The target is phosphoglycerate mutase from Micromonosporaceae.

Target sequence (its residues carry no prefix): MLVSCQEPKARQTLEPAGHVFTDARFNEVARNEPYHGDFRARRSAYLAGADHPGWEPREQVAARFDAGISHWHLRAATRPLVVATHGMAMTLWLADAINLADPPGFWDDIRLPDLFEVNLASRTADRVVSTLLFQSP

Starting antibody Fv (heavy chain H: and light chain L:, each numbered sequentially): VH: EVQLVESGAEVVKPGASVKMSCKASGYTFTKYAMHWIKQTPGQGLEWIGAINTSSGRTSYTQKFKVKATLTSDKSSSTAYMQLSSLTSEDSAVYFCARHRVYSVPRLDYWGQGTSVTVSS VL: DIVMTQSPASLTVSLGQRATISCRASKSLSKRGTNLLHWYQQRPGQPPKLLIYLASNLESGVPARFNGSGSGTDFTLNIHPVEEEDAATYYCQHGLKFPLTFGSGTKLEIK

This is the structural model for those sequences.
């Protein structure tokens, strides 16, 4: 089962593997962000608990993401669910779902692209070891 | 078999610094954060902080932010803690303990402890 | 910081009887139906050893006479029947967020 946020580049990442559904519940954090300054510091602070005017509340992001996971997990039945999404939204959901000890640190460690396997029963995640270092372009 | 082997006991003078080590074996070092815990007689366990061994990112209890510096070396699978400006209040046993990254913080394996004695 | 309160500070229990140790958190440790509370055993001269995780799950190799229960802010460790090797100090610890904090410990003595 392949599901993507609404951003076309996220959907296009999955399309070689089959039909991709879209769901706005996996969209990135809605926010007002200036084009200048240290945007990584602001994003890190938000993930640590800082409130920024015009940014989507963290609880709302986690809740909509979780509702999306629950919906598509049920429809996937015994099939694996693959979700293409954005770093901050995924981090907030994982922080709630598996109780990440350091959400800003997890977010800062995300590679582009990256892949995580999540076990909801054990409340763990593992980065899937990529062979990208050995792959030809 | 998981092992966390800490460096030997330290007897040091007030004002000095000490750097202790925690060498890990039997597991993938970068899959676990390393935590450091202080134990003084009669005062129980105090969490000092943790280091993500993959990124080097650290987190500290406020009390220890100036006192302690956590580092690690992936190539030797060793975590380090340096304590600075030592006083008699720093005399304690210091444990390293591991926590599987991307999971609930629980400390599933502990080193044997490093005893630090600060005396004049 | 989350304050972890243990009681009693010490107890003496006859061999074969029940030991009951309480831990209370200054805020709820329940998250998505899971209680983020762990118990450690520390025998004299040894490091702490993980005993129970997520309030009620026994760590591998831990005898069934250890039982963890509770939810939210109030948690209990029961040992029944108590054996001589159970003489130790027991600590609770929350896994909710950094900084991690421990209870003050409960020293269990036999006889």

All structures and effects on binding are a model's predictions, presumably reasonable but not measured.

## Mutant 1

How do H:Tyr102Lys and H:Val104Lys, both in CDR-H3, affect the starting design?

Result: Predicted binding is greatly reduced. H:Tyr102 normally rests against Leu100, Phe106, Phe116 and Ala125, while H:Val104 grazes Ile98. The mutant has no reliable pose, perhaps because this largely hydrophobic patch accommodates charges poorly. The starting design remains the current lead.

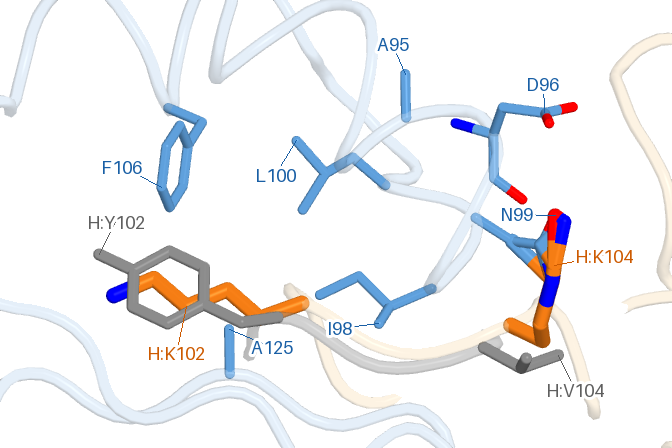
H:Tyr102Lys and H:Val104Lys, old side chains gray and new ones orange, with target residues including Ile98, Leu100 and Phe106 in blue. Here and below, any dashes link polar atoms that lie close in one sampled model; the text goes by what most predictions agree on, which may be fewer bonds.

## Mutant 2

What follows from H:Val104Asn in CDR-H3 with L:Leu36Val in CDR-L1?

Result: Predicted binding is improved, and this becomes the current lead. H:Asn104 replaces glancing contacts with a backbone-to-backbone hydrogen bond to Ile98 and packing against Asn99. L:Val36 touches Asn99 as leucine does. Closer seating of CDR-H3 may help, though neither substitution is tested alone.

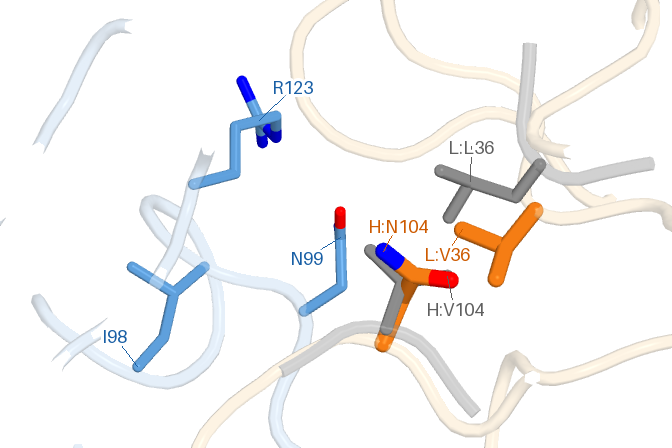
H:Val104Asn and L:Leu36Val beside target Ile98, Asn99 and Arg123.

## Mutant 3

How does H:Ser103Arg in CDR-H3 fare with L:Phe98Val in CDR-L3?

Result: The mutant underperforms the current lead in silico. H:Arg103 keeps serine's Thr124 contact and adds a salt bridge to Asp126 and a hydrogen bond to Ala125. L:Val98 loses the ring's packing against Ala101, which may outweigh those gains.

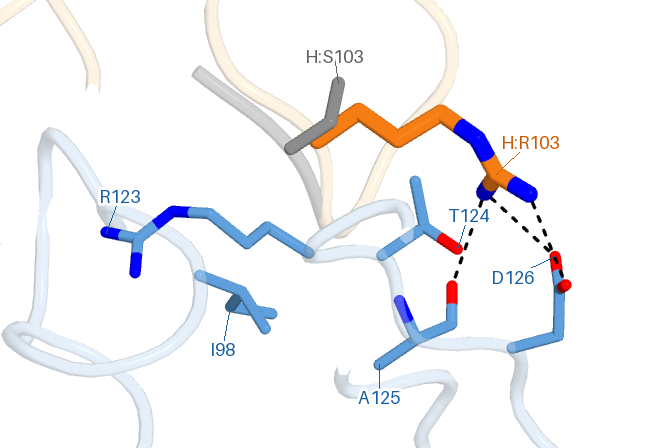
H:Ser103Arg near target Thr124, Ala125 and Asp126.

## Mutant 4

What happens with H:Arg57Gly in CDR-H2 and H:Tyr102Trp in CDR-H3?

Result: Predicted affinity is much lower. Glycine gives up arginine's salt bridges to Asp108 and Asp109. H:Trp102 keeps the backbone bond to Ala125 and spreads onto Leu100 and Asp126, but loses a hydrogen bond to Arg127. Broader packing apparently cannot offset these polar losses.

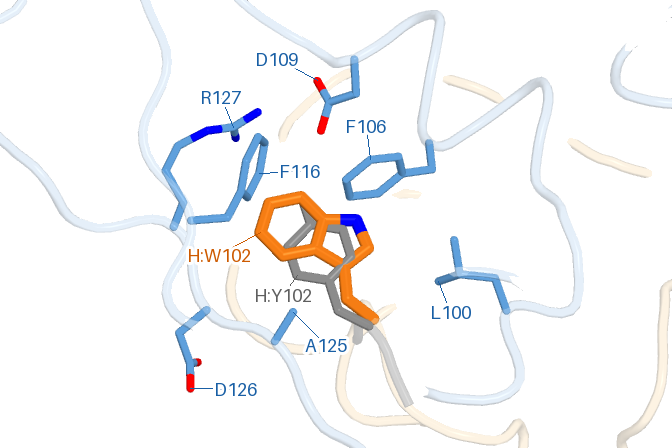
H:Tyr102Trp among target Leu100, Phe106, Phe116 and Ala125.

## Mutant 5

What do H:Asn104Phe in CDR-H3 and L:Leu96Val in CDR-L3 do?

Result: They reduce predicted binding. H:Phe104 lies against Ile98, Asn99 and Arg123 but lacks the backbone bond to Ile98, a plausible cost. L:Val96 gains a backbone hydrogen bond to Asn99, whereas leucine only brushes the target.

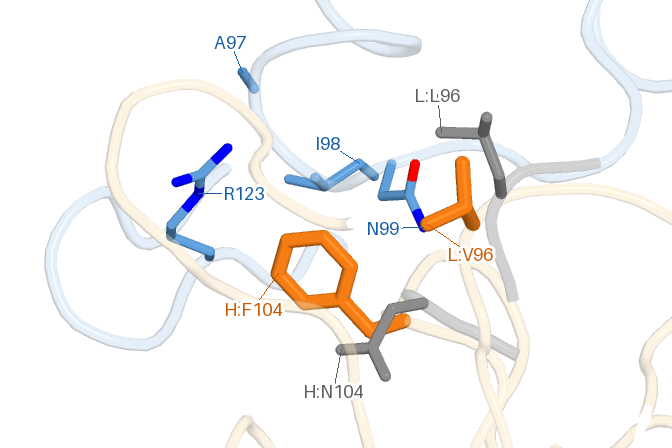
H:Asn104Phe and L:Leu96Val with target Ile98, Asn99 and Arg123.

## Mutant 6

How does the current lead respond to H:Ser103Trp in CDR-H3 and L:Arg32Asn in CDR-L1?

Result: Predicted binding is sharply reduced, and no dependable pose emerges. Tryptophan may be too bulky for serine's place beside Thr124, and neutral asparagine cannot reproduce arginine's salt bridges to Asp66 and Asp96.

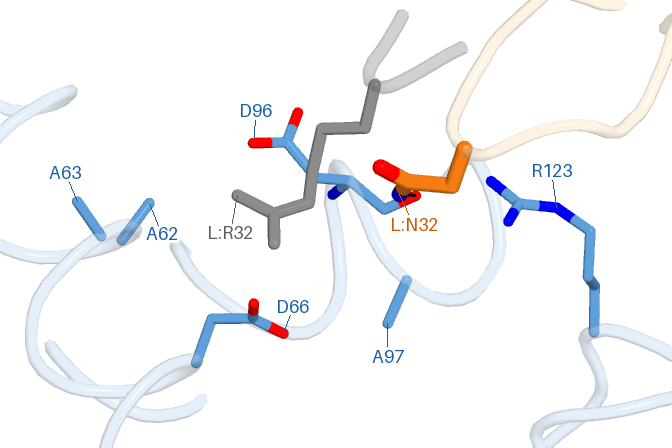
L:Arg32Asn near target Asp66 and Asp96.

## Mutant 7

What is the effect of H:Arg100Asp in CDR-H3 with L:Lys31Arg in CDR-L1?

Result: The pair underperforms badly in silico, leaving the pose uncertain. In the current lead, H:Arg100 forms a salt bridge with Asp126, which aspartate would probably repel. L:Lys31Arg preserves the charge beside Asp96, though its bulkier tip could also matter.

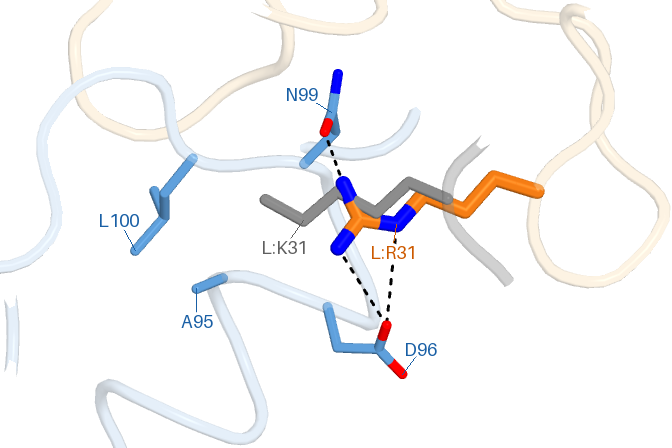
L:Lys31Arg beside target Ala95, Asp96 and Asn99.

## Mutant 8

What if H:Ser103Trp is paired with H:Arg57Gln in CDR-H2?

Result: Predicted affinity is far lower, and the binder cannot be placed reliably. Glutamine lacks the charge that pairs H:Arg57 with Asp108 and Asp109. Both mutants carrying H:Trp103 fare poorly, suggesting crowding near Thr124 without proving it.

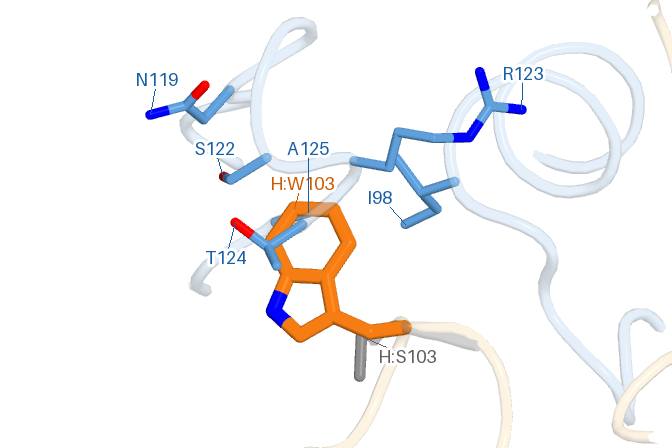
H:Ser103Trp, laid onto the earlier design's pose, near target Arg123, Thr124 and Ala125.

## Mutant 9

How do H:Asn104Lys in CDR-H3 and L:Leu96Phe in CDR-L3 perform?

Result: Predicted binding is greatly reduced, with no trustworthy pose. As in mutant 1, lysine may disturb the fit beside Ile98 and Asn99. Phenylalanine also adds bulk where leucine just reaches Leu100 and Ala101.

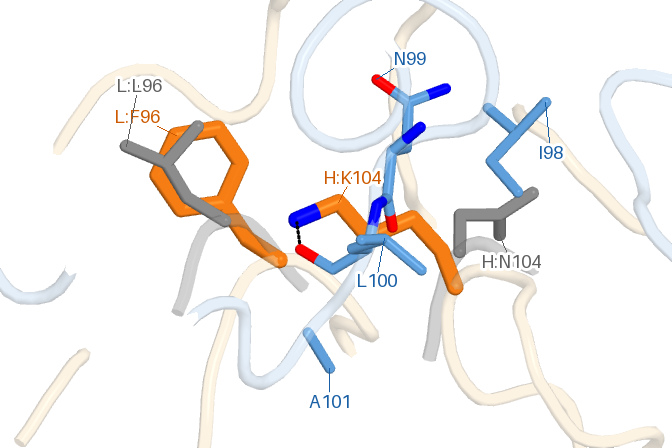
H:Asn104Lys and L:Leu96Phe along target Ile98 to Ala101.

## Mutant 10

What comes of H:Pro105Ile in CDR-H3 and L:Phe98Glu in CDR-L3?

Result: Predicted affinity is lower. Isoleucine retains proline's Ala101 contact, but L:Glu98 loses phenylalanine's hold on Ala101 and Asp102. An acidic side chain probably sits poorly next to Asp102.

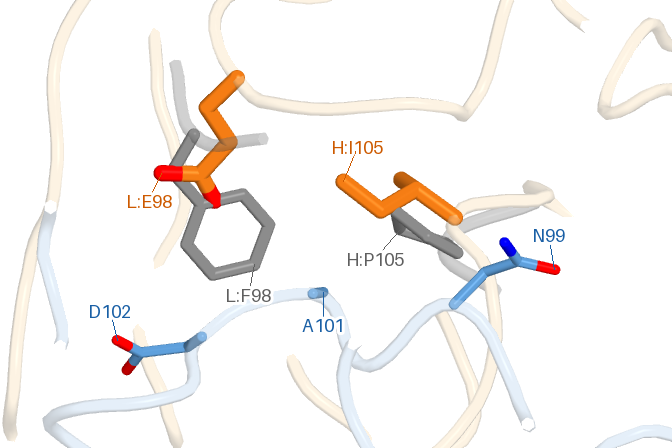
H:Pro105Ile and L:Phe98Glu with target Asn99, Ala101 and Asp102.

## Mutant 11

How does L:Arg32Tyr in CDR-L1 fare with L:Gly95Ser in CDR-L3?

Result: This mutant outperforms the current lead in silico and replaces it. L:Tyr32 trades salt bridges to Asp66 and Asp96 for a hydrogen bond to Asp66 and packing against Ala97, Leu120 and Arg123. The L:Ser95 backbone bonds to Asn99, where glycine has no lasting contact. The pose also shifts, letting H:Asn52 and H:Ser55 hydrogen-bond to Asp102, so the benefit may be spread across several loops.

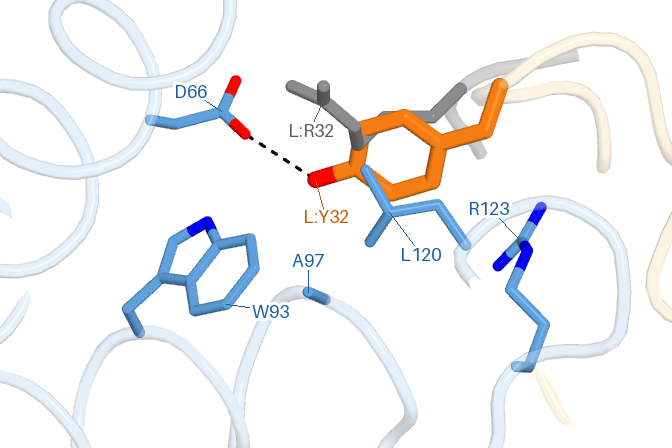
L:Arg32Tyr, with the old binder laid onto the new pose, among target Asp66, Ala97, Leu120 and Arg123.

## Mutant 12

What do H:Asn52Ile in CDR-H2 and H:Arg100His in CDR-H3 do?

Result: They leave predicted affinity much lower. Isoleucine touches Ala101 and Asp102 but cannot supply asparagine's hydrogen bond to Asp102. Histidine loses the Asp126 salt bridge. Depriving these aspartates of partners is the likely cost.

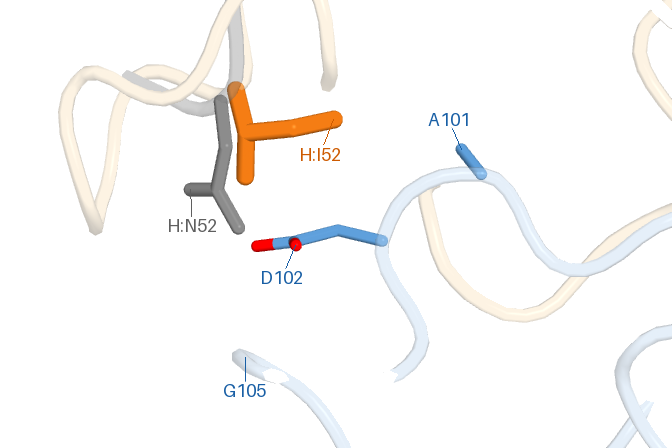
H:Asn52Ile near target Ala101, Asp102 and Gly105.

## Mutant 13

What happens with L:Tyr32Phe in CDR-L1 and L:Leu54Ile in CDR-L2?

Result: Predicted binding is strongly reduced. Phenylalanine still meets Ala97 and Arg123 but loses the Asp66 hydrogen bond and Leu120 contact. L:Ile54 touches Arg123 instead of Ser122. The missing hydroxyl may matter, although its effect is not isolated.

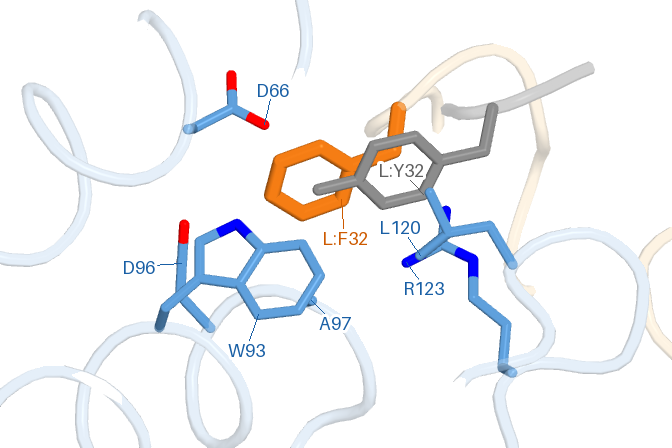
L:Tyr32Phe beside target Asp66, Ala97, Leu120 and Arg123.

## Mutant 14

How do H:Tyr102Met and H:Asn104Pro, both in CDR-H3, perform?

Result: In silico, the mutant underperforms by a wide margin. Methionine keeps the Phe106 and Ala125 contacts but loses tyrosine's hydrogen bond to Asp109. Proline, which has no hydrogen-bond donor, forfeits asparagine's bonds to the Ile98 and Arg123 backbones. Packing seems a poor replacement for these bonds.

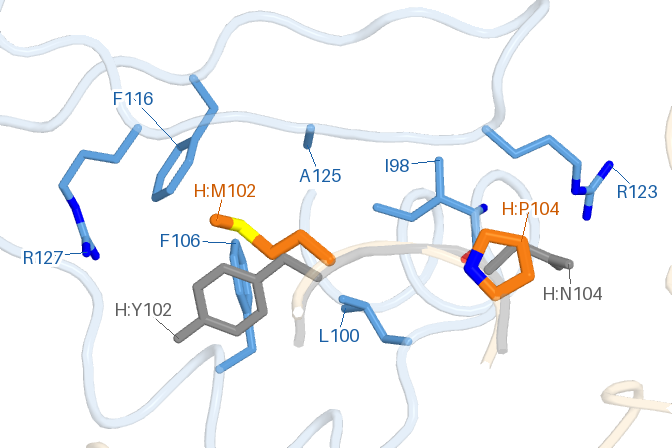
H:Tyr102Met and H:Asn104Pro among target Ile98, Phe106, Arg123 and Ala125.

## Mutant 15

What follows from L:Ser95His and L:Phe98Gly, both in CDR-L3?

Result: Predicted affinity is far lower, and the pose is unresolved. Histidine may crowd the spot where serine's backbone bonds to Asn99, while glycine removes the ring covering Asn99 and Ala101.

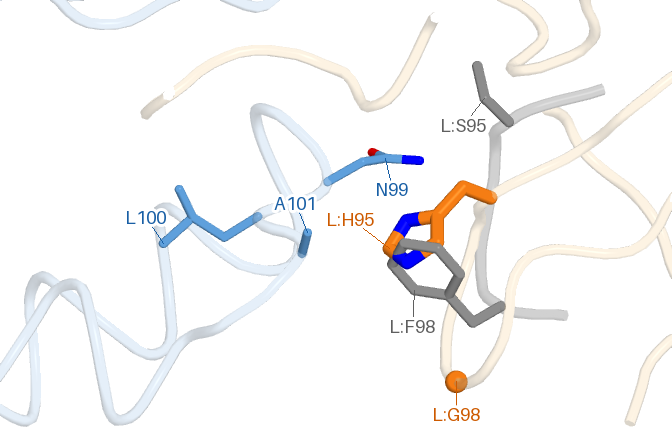
L:Ser95His and L:Phe98Gly near target Asn99, Leu100 and Ala101.

## Mutant 16

What is the effect of H:Val101Leu in CDR-H3 with L:Thr34Ser in CDR-L1?

Result: Predicted binding is improved, making this the current lead. Neither H:Val101 nor H:Leu101 engages the target consistently, and L:Ser34 keeps threonine's hydrogen bonds to Ala121 and Arg123. The contacts do not explain the gain.

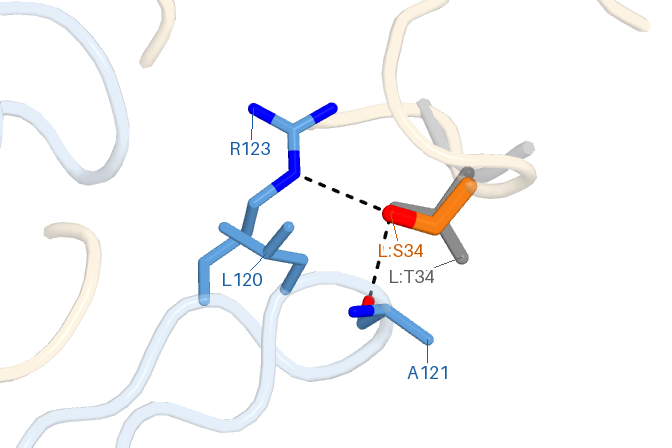
L:Thr34Ser beside target Leu120, Ala121 and Arg123.

## What the predictions favor

Mutant 16 is the overall best and far outperforms the starting design in silico. It carries H:Val101Leu, H:Val104Asn, L:Arg32Tyr, L:Thr34Ser, L:Leu36Val and L:Gly95Ser.

Final sequence: VH: EVQLVESGAEVVKPGASVKMSCKASGYTFTKYAMHWIKQTPGQGLEWIGAINTSSGRTSYTQKFKVKATLTSDKSSSTAYMQLSSLTSEDSAVYFCARHRLYSNPRLDYWGQGTSVTVSS VL: DIVMTQSPASLTVSLGQRATISCRASKSLSKYGSNVLHWYQQRPGQPPKLLIYLASNLESGVPARFNGSGSGTDFTLNIHPVEEEDAATYYCQHSLKFPLTFGSGTKLEIK

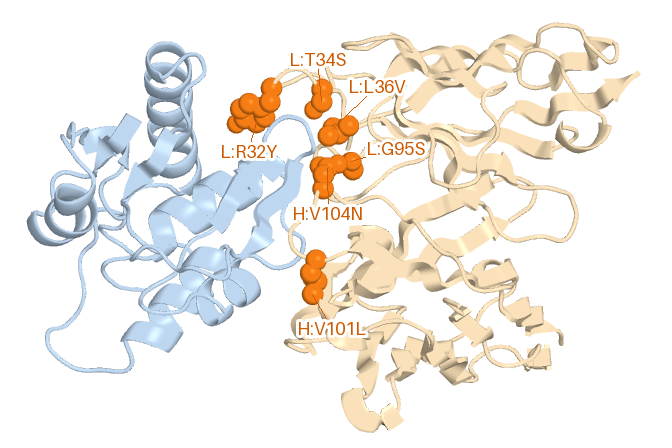
The final complex, with the target pale blue, the binder pale orange and side chains that differ from the start as orange spheres.

Because substitutions come in pairs, individual preferences are inferences. In CDR-H3, the predictions favor H:Tyr102, which combines packing against Phe106 with a hydrogen bond to Asp109, followed by small H:Ser103 and by H:Asn104 bonding to the target's backbone. In the light chain, they favor aromatic rings at L:Tyr32 and L:Phe98, and small polar residues at L:Ser34 and L:Ser95.

The target's aspartates appear to want positive charges or hydrogen-bond donors: H:Arg100 for Asp126, H:Arg57 for Asp102 and Asp108, H:Asn52 and H:Ser55 for Asp102, and L:Tyr32 for Asp66. The predictions argue against removing these partners, enlarging H:Ser103 or L:Ser95, stripping the ring from L:Phe98, or replacing H:Asn104 with lysine, phenylalanine or proline.